Target, the YARHG domain-containing protein from Oceanidesulfovibrio marinus: MKYYILLALFLMLTVPAHADDLFNGMDCNGTTPIPEEYEMAYFKLVPKTETYYLPGETITLGNATSPYVNYVYRDKKFKNKDIPLFGNENITNTLRYLQNTYGQPHYAKDHAYCWPTEDYAICLKRFEFHLAKVGVFCRDQIFKHKESPNKKSEYSSQQ

Starting design, a 78-residue minibinder: MLIKILAILAYKLYKNYPKNKTILKIPQILHQFVSEARGGDNYEEGGDPNDPDQTEESLEKQQKEDEKEEKKILKMLA

A model of the two together, with the target as the first chain:
């Protein structure tokens, strides 16, 4: 039956734009395997971590763009969405978009900016030269369990 | 040193081939490597909610300093 394919294409053409593309595809209970149209990234640096992207899926955040939207799974379970950013203008435009949309950031160390929202946390982290990323996390995976005094003492004992 | 060279390479490939999806897989992989080298997605290990310098002005200053360092590194490699 070919009508469901035509209907899906028609609905995609008529769907209004969404302001929260950051949260598209978030499934905090998701597991692997995922649909076959997604491709796995070729280089895994962390054991038991699988990163997938949909070829052709891009994202626009105000005046910033990224050619990839990555979906990260660890030990077969969804961990986070990851948006690589290239270029200093893109990074600045992303910071402006997130501040304008979600307000003053929290947790801003080492050029990292984080915004808690109702269901998700959004973090912008800057790396070397023209590189940064936006991570979108399920709220209980990044903040609620990790502000421990014990980590502070371990951390500070290094030179 | 190595991480800095990889970051420069990733952006040059992205900038020079912005619509070539096959080539763009390389900057995506390099970006992932740089990210993992710099702590990945663990925001609690270095987190200090009282860090004062997270303004747009601070970002622009850091970006200017990075551009100077990048030029120096590229000259060394030439």
């Amino acid at each position: 039956m070919k009508y469901y394919i035509l209907l899906a294409l028609f609905l995609m053409l008529t769907v209004p734009a969404h302001a929260d593309d950051l949260f598209n595809g978030m499934d905090c209970n998701g597991t692997t395997p995922i649909p076959e149209e997604y491709e796995m990234a070729y280089f895994k640096l962390v054991p038991k971590t699988e990163t997938y992207y949909l070829p052709g899926e891009t994202i626009t955040l105000g005046n910033a763009t990224s050619p990839y939207v990555n979906y990260v799974y660890r030990d077969k379970k969804f961990k986070n969405k990851d948006i690589p950013l290239f270029g200093n203008e893109n990074i600045t435009n992303t910071l402006r978009y997130l501040q304008n949309t979600y307000g003053q950031p929290h947790y801003a160390k080492d050029h990292a900016y984080c915004w808690p929202t109702e269901d998700y946390a959004i973090c912008l982290k800057r790396f070397e030269f023209h590189l940064a990323k936006v991570g979108v996390f399920c709220r209980d995976q990044i903040f609620k369990h990790k502000e421990s005094p014990n980590k502070k003492s371990e951390y500070s004992s290094q030179q | 040193m190595l991480i800095k060279i990889l970051a420069i390479l990733a952006y040059k490939l992205y900038k020079n081939y912005p619509k070539n999806k096959t080539i763009l897989k390389i900057p995506q992989i390099l970006h992932q490597f740089v990210s993992e080298a710099r702590g990945g997605d663990n925001y609690e290990e270095g987190g200090d909610p009282n860090d004062p310098d997270q303004t747009e002005e601070s970002l622009e200053k850091q970006q200017k300093e990075d551009e100077k360092e990048e030029k120096k590194i590229l000259k060394m490699l030439a």

The site was broad, with exposed aromatics (Phe86, Phe127, Phe129) among charged residues (Lys125, Arg126, Glu128, Lys133). The binder's first two helices lay across the target's Phe86 and the stretch from Phe127 to Leu131. A long binder loop reached toward the target's Ala112 and Tyr113, and the third helix ran from the target's Arg96 past Asn88 to Phe129.

All the structures and binding effects described here were predicted by computation, and none was measured. Each mutant was made from the best design at the time, which I call the template. Edited residues are always the binder's, and the partners they touch are the target's.

The first mutant combined K21Y and E69F. Lys21, in the second helix, had no steady contact, while Glu69, in the third, lay against Phe129. Relative to the template, the pair was predicted to make a far poorer binder. The mutant could not be placed on the target with confidence, so there were no new contacts to interpret. Putting a ring beside Phe129 looks reasonable on paper, but either edit could have caused the trouble.

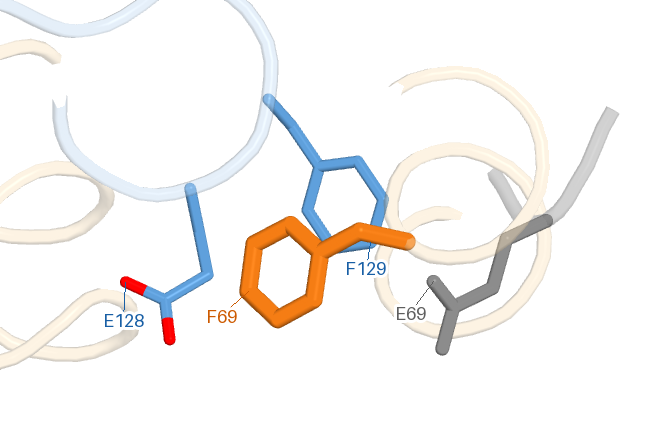
E69F near the target's Glu128 and Phe129, with the mutant laid onto the earlier pose (old side chain gray, new one orange, target residues blue). Each close-up shows one of several predicted models, with close polar atoms joined by dashes; the text counts only contacts that most of the models share.

Next came E45G and Q54Y, both in the long loop. Glu45 had no regular partner, and Gln54 rested on Tyr113. The pair came out affinity-neutral in the prediction. Gly45 only grazed Tyr107 and Lys109, while Tyr54 packed against Pro105 and Ala108 and hydrogen-bonded to the Ala108 backbone. The loop seemed to have exchanged one resting place for another, and the template stayed as it was.

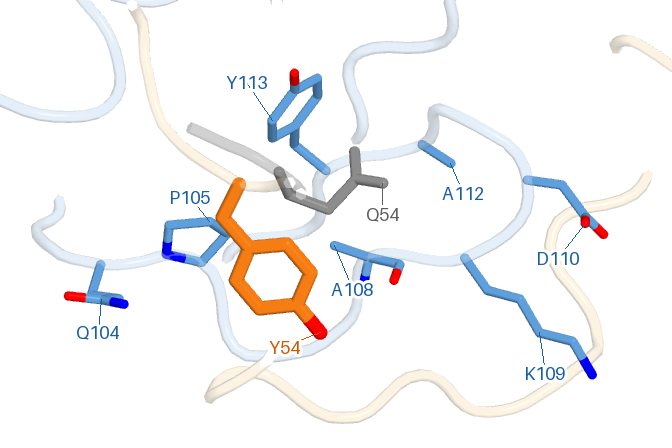
Q54Y with the target's Pro105, Ala108, Tyr113 and their neighbours.

R38K was paired with I73K. Arg38, in the second helix, packed on Phe127 and Glu128, formed a salt bridge with Glu128, and used its backbone to hydrogen-bond to Lys125. Ile73, in the third helix, sat on Phe129. This mutant was predicted to bind more weakly than the template. Lys38 kept everything except the packing on Glu128, and Lys73 hardly reached Phe129. Since the salt bridge survived, lost packing is the likelier cause, particularly where a charged side chain replaced a hydrophobic one beside the ring, though the edits were not separated.

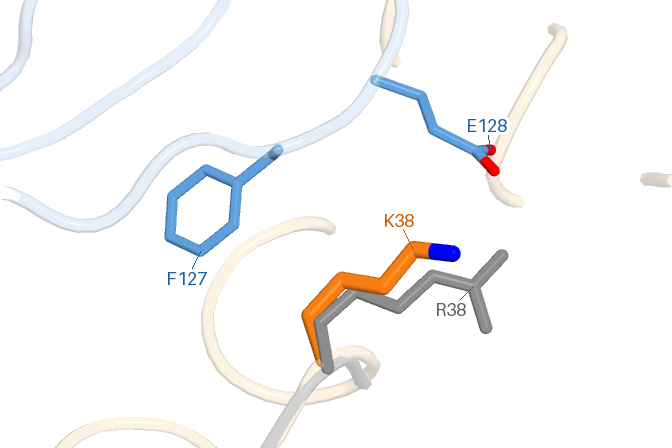
R38K beside the target's Phe127 and Glu128.

Q62K changed a third-helix glutamine that only brushed His111 and Arg126. The edit made the design a better predicted binder. Lys62 packed against His111, and the binder's Leu59 joined it there, while the binder's Gly40 gained a backbone hydrogen bond to Lys125. Some contacts went, including the salt bridge from the binder's Glu60 to Arg96. Lysine's long methylene chain can lie along a ring, which may be why it suited this spot. The benefit belonged to this single edit, and the mutant became the template.

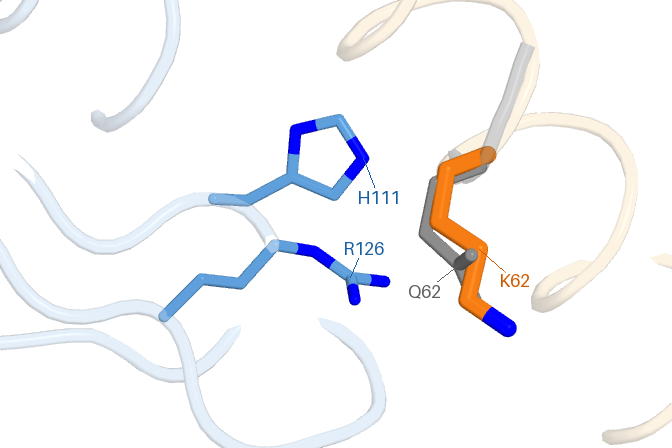
Q62K with the target's His111 and Arg126.

K4Y and Q63T were then tried together. Lys4, in the first helix, lay across Glu128 and Phe129. Gln63, in the third, packed on Asn88 and hydrogen-bonded to its backbone and to Thr92. The computed effect was strongly affinity-reducing. Tyr4 touched more of the target (Phe127, Glu128, Phe129 and Leu131), but the first helix shifted, and the binder's Ile8 left Phe129. Thr63 still touched Asn88 but made neither hydrogen bond. The bulky ring may have displaced the helix and removed a favourable charge near Glu128, or the short, branched threonine may have fitted its own helix poorly.

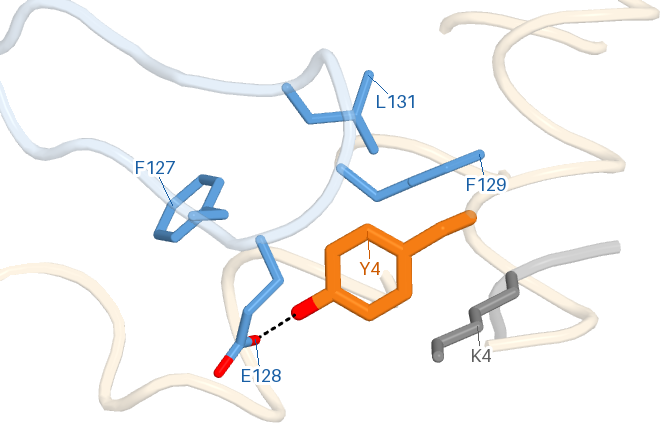
K4Y near the target's Phe127, Glu128, Phe129 and Leu131, with the old binder laid onto the new pose.

Another mutant carried S35F and D41Q. Ser35, in the second helix, touched Phe127 and hydrogen-bonded to Lys133. Asp41, in the loop, formed salt bridges with Lys79 and Lys133 and lay against Phe137. Predicted binding was essentially no different from the template's. Phe35 packed on Phe127 and Lys133, while Gln41 had no lasting contact. The new ring may have compensated for the lost salt bridges, or those bridges may have been worth little with the target's like-charged Asp82 nearby. Neither edit was kept.

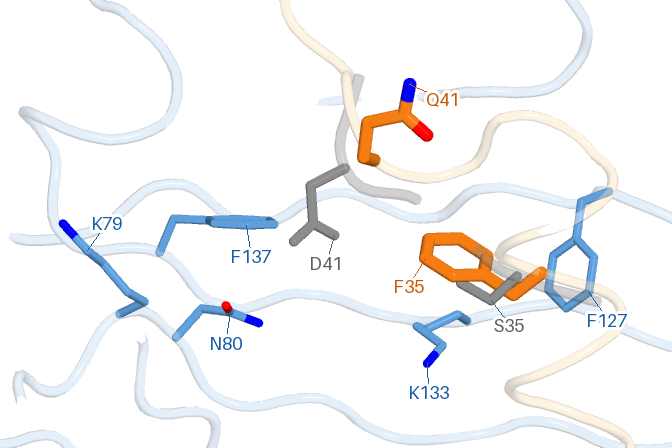
S35F and D41Q with the target's Lys79, Phe127, Lys133 and Phe137.

Q54Y returned, this time with D66E. In this template, Gln54 touched Ala108 and Lys109 and hydrogen-bonded to the backbones of Asp110 and His111. Asp66, in the third helix, paired with Arg126 and touched Phe129. The edits gave a roughly equivalent binder in the model. Tyr54 packed on Tyr107 and His111 and made hydrogen bonds to Ala108, His111 and Tyr113. Glu66 kept both of the aspartate's contacts and added a hydrogen bond to the Phe129 backbone. Either acid could apparently serve Arg126, and the template was unchanged.

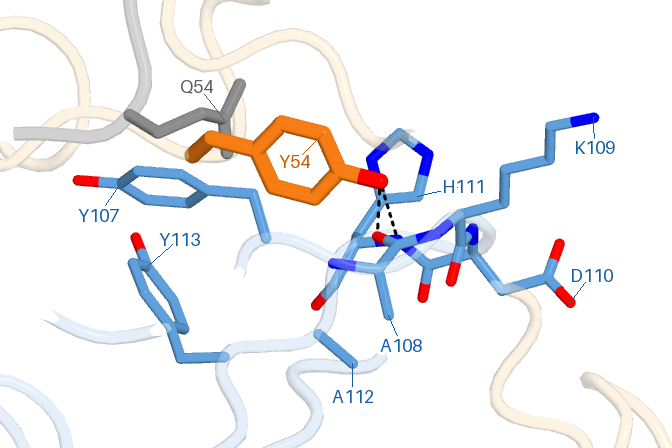
Q54Y along the target's Tyr107 to Tyr113.

E45D and D48P altered two loop residues that bound through their main chains, Glu45 to Lys109 and Asp48 to Ala108. The prediction classed the pair as affinity-neutral. Both hydrogen bonds disappeared, leaving Asp45 loosely near Lys144 and His145, and Pro48 just grazing His106. Proline has no backbone NH to donate and restricts a loop's shape, so the absence of a penalty suggested that this stretch could rearrange cheaply. The pair was not carried forward.

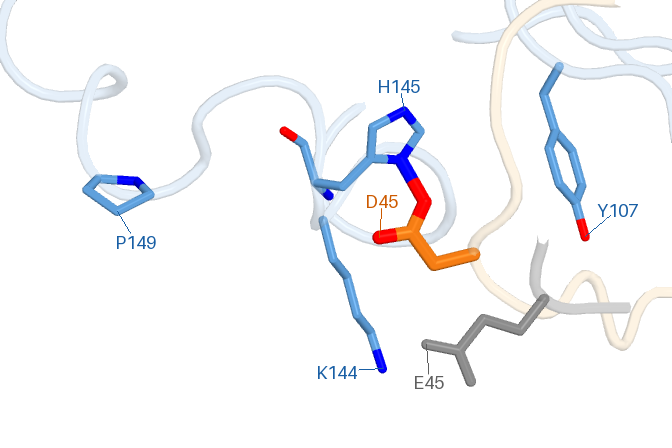
E45D with the target's Tyr107, Lys144, His145 and Pro149.

D48I was combined with Q63N. Asp48 had its main-chain bond to Ala108, and Gln63 its hydrogen bonds to Asn88 and Thr92. This mutant was expected to bind about as well as the template. Ile48 gave up the backbone bond and packed on Tyr107. Asn63 stayed against Asn88 and hydrogen-bonded to Thr92 and Arg126. The shorter amide probably did much the same job as glutamine, and neither edit was retained.

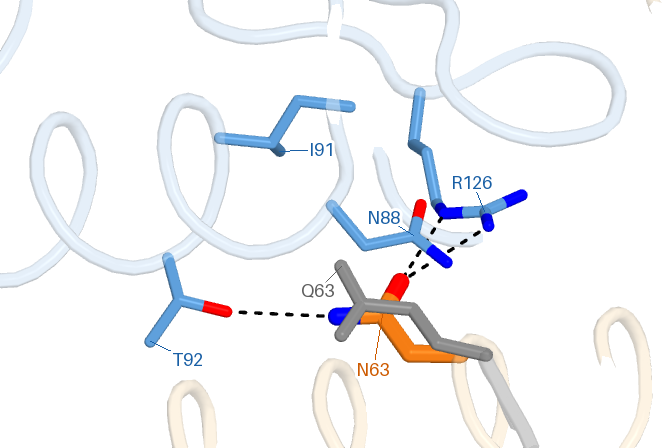
Q63N among the target's Asn88, Ile91, Thr92 and Arg126.

E60Q and Q63M both fell in the third helix. Glu60 rested on Thr92, and Gln63 was still bonded to Asn88 and Thr92. Compared with the template, the two edits produced a better predicted binder. Gln60 hydrogen-bonded to Thr92, and Met63 packed on Asn88 and Ile91. One reading is a division of labour, with position 60 taking over the threonine's hydroxyl while a flexible, nonpolar methionine covered Ile91. Neither edit was tested alone, so they shared the credit, and both went into the template.

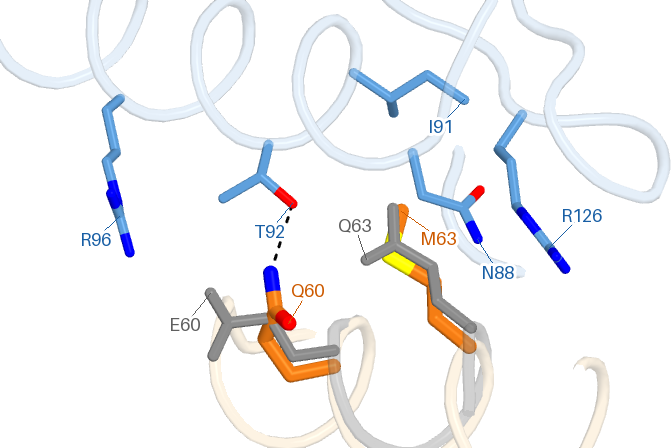
E60Q and Q63M with the target's Asn88, Ile91, Thr92, Arg96 and Arg126.

A10G removed a first-helix methyl group that touched Leu131. Its computed effect was about affinity-neutral. Gly10 lost that contact and barely reached Phe86, while the binder's Lys4 picked up a salt bridge with Glu128. The methyl was presumably a minor contributor, although glycine usually costs a helix some stability. Alanine stayed in the template.

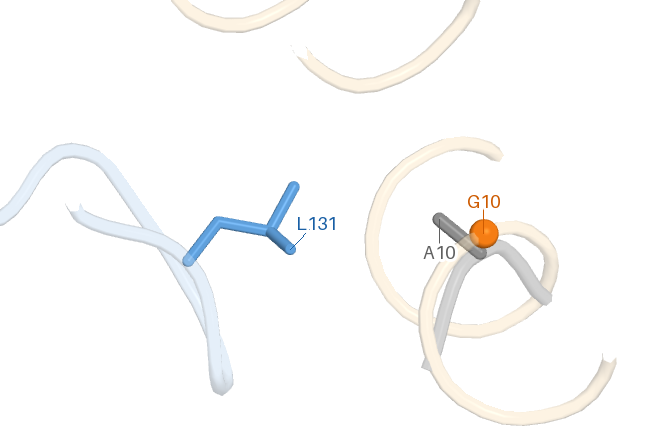
A10G beside the target's Leu131.

G46Y and D48W put two large aromatics into the loop. Gly46 had only skimmed Lys109, and Asp48 was bonded to the Ala108 backbone. The mutant's modelled binding was much the same as the template's. Tyr46 packed on Tyr107, Ala112, Cys114, Cys123 and Lys125, and Trp48 lay against Lys146 and Lys152. However, Tyr46 was using a patch that the binder's Tyr43 had occupied from the start, and Tyr43 lost its contact with Tyr107. The new ring may simply have taken over an existing job, and both edits were dropped.

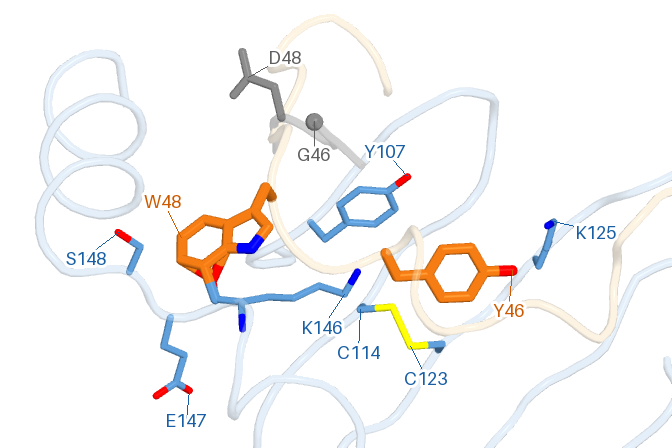
G46Y and D48W near the target's Tyr107, Cys114, Cys123, Lys125 and Lys146, with the old binder laid onto the new pose.

Y11L came with G39Y. Tyr11, in the first helix, covered Phe86, Gly87 and His130, while Gly39, at the start of the loop, scarcely touched Lys125. Together they were predicted to give an equivalent binder. Leu11 kept the same partners, suggesting that hydrophobic bulk was enough there. Tyr39 packed on Lys125, Phe127 and Glu128 and hydrogen-bonded to the latter two, but the binder's His31 lost Phe127 and Leu131. Gains and losses may have cancelled, and the template stood.

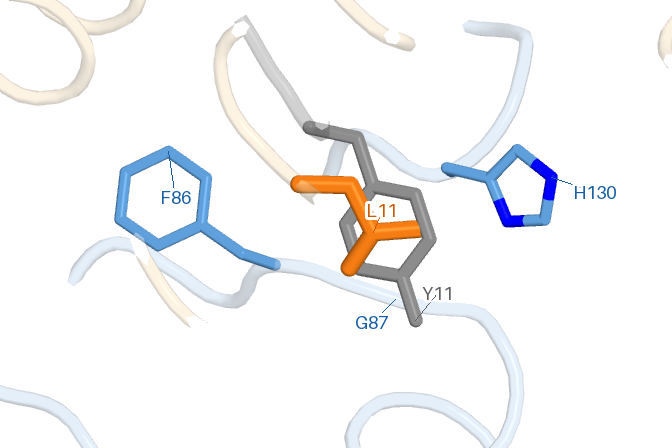
Y11L against the target's Phe86, Gly87 and His130.

P27V and Q54N followed. Pro27, in the second helix, sat on Phe86, and Gln54 touched Ala108 and Lys109 while bonding to the backbones of Asp110 and His111. The pair was computed to be affinity-enhancing. Val27 stayed on Phe86, and Asn54 packed on Ala108 and hydrogen-bonded to its backbone. The binder's Gly47 also gained a main-chain bond to Ala108, while its Leu24 and Lys25 let go of Tyr68. Valine restores the backbone NH that proline lacks and may have steadied the helix, or asparagine may have seated the loop better. The contacts did not settle which, and both edits entered the template.

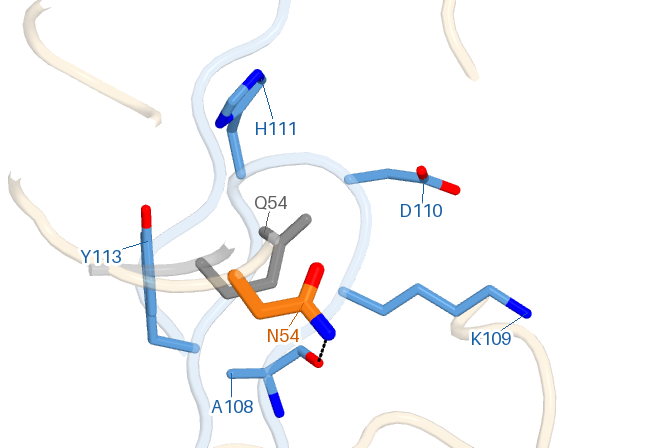
Q54N with the target's Ala108 to His111 and Tyr113.

K4L and Y14F made the first helix less polar. Lys4 now had a salt bridge with Glu128 as well as its packing on Glu128 and Phe129, and Tyr14 lay on Pro67 and Phe86. The mutant was a weaker predicted binder than the template. Both new side chains kept the old packing, but leucine could not form the salt bridge. That loss is the most obvious explanation, although the missing tyrosine hydroxyl could also have mattered.

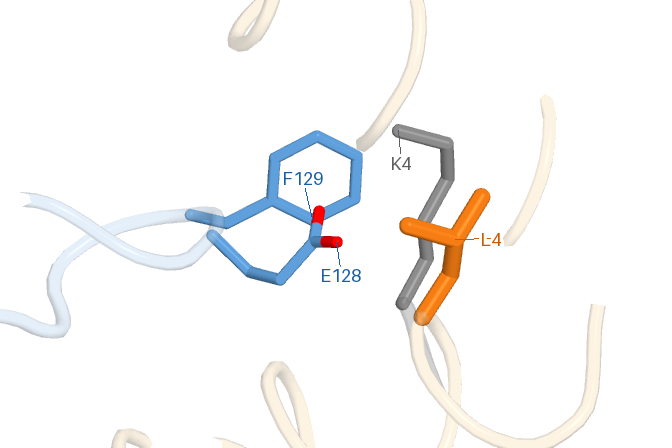
K4L beside the target's Glu128 and Phe129.

I8L swapped a first-helix isoleucine on Phe129 for its isomer. Relative to the template, this left predicted binding about equal. Leu8 packed on the same ring, so the position seemed to accept either branching pattern. Isoleucine was retained.

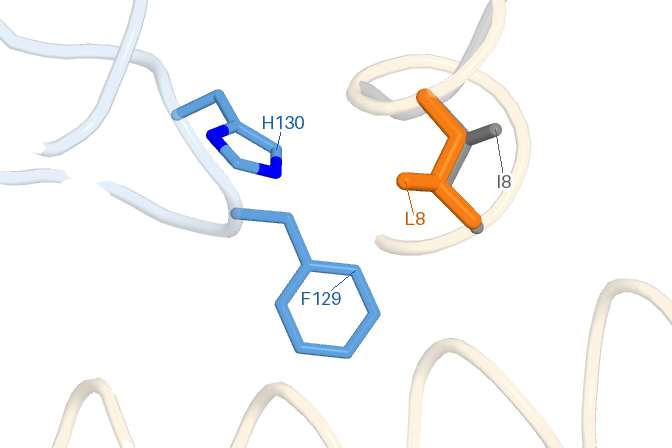
I8L with the target's Phe129 and His130.

P49S was tried with K62N. Pro49, in the loop, packed along Gln104, Pro105 and His106, and Lys62 lay on His111. The model marked the pair as affinity-reducing. Ser49 made only glancing contact, and the binder's Glu45, Gly47 and Asp48 lost their backbone bonds to Lys109 and Ala108. Asn62 still touched His111 and even hydrogen-bonded to it. Losing proline's packing and stiffness probably loosened the loop, but replacing lysine also removed a side chain that had helped earlier, so both edits remained suspects.

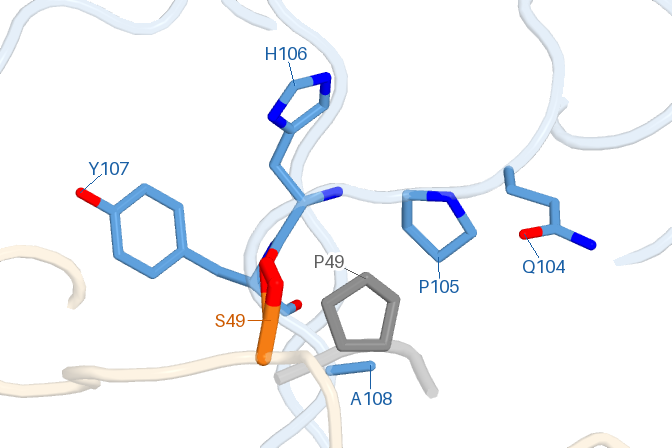
P49S along the target's Gln104 to Ala108.

K4R again replaced the lysine that packed on Glu128 and Phe129 and paired with Glu128. This mutant was predicted to bind much like the template. Arg4 preserved both the packing and the salt bridge, and lysine stayed in place. Alongside the poorer tyrosine and leucine mutants, each of which carried a second edit, this suggested that the position favoured a long, positively charged side chain.

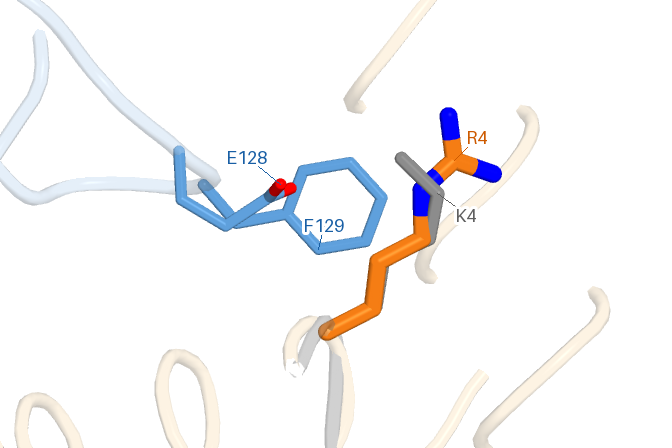
K4R beside the target's Glu128 and Phe129.

The best design overall carried P27V, Q54N, E60Q, Q62K and Q63M. It was predicted to bind far better than the starting design, and its interface was modelled with confidence.

Final sequence: MLIKILAILAYKLYKNYPKNKTILKIVQILHQFVSEARGGDNYEEGGDPNDPDNTEESLQKKMKEDEKEEKKILKMLA

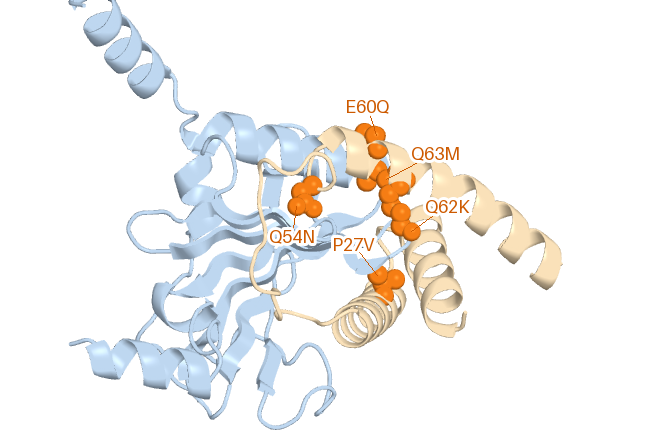
The final complex, with the target pale blue, the binder pale orange and the side chains that differ from the start as orange spheres.

For this target, the predictions favour hydrophobic cover over the exposed rings, with charged partners at the edges. Binder positions 7, 8 and 73 cover the target's Phe129, and positions 11, 14, 27 and 31 surround its Phe86, with leucine tolerated at 8 and 11. The target's Glu128 is well served by lysine or arginine at 4 and arginine at 38, and its Arg126 by an acid at 66. Along the third helix, the models prefer lysine at 62 against the target's His111, and glutamine at 60 together with methionine at 63 facing its Thr92 and Ile91. In the binder's loop, they support keeping Tyr43 on the target's Cys114 and Cys123 and Pro49 on its Pro105, with Asn54 as part of the pair that included Val27. Positions 45 and 48 appear permissive.

The changes to be wary of, all seen only in double mutants, are removing the charge at 4, threonine at 63, serine at 49 with asparagine at 62, lysines at 38 and 73, and aromatics at 21 and 69. Large rings added to the loop often found new contacts, but they brought no predicted gain in binding.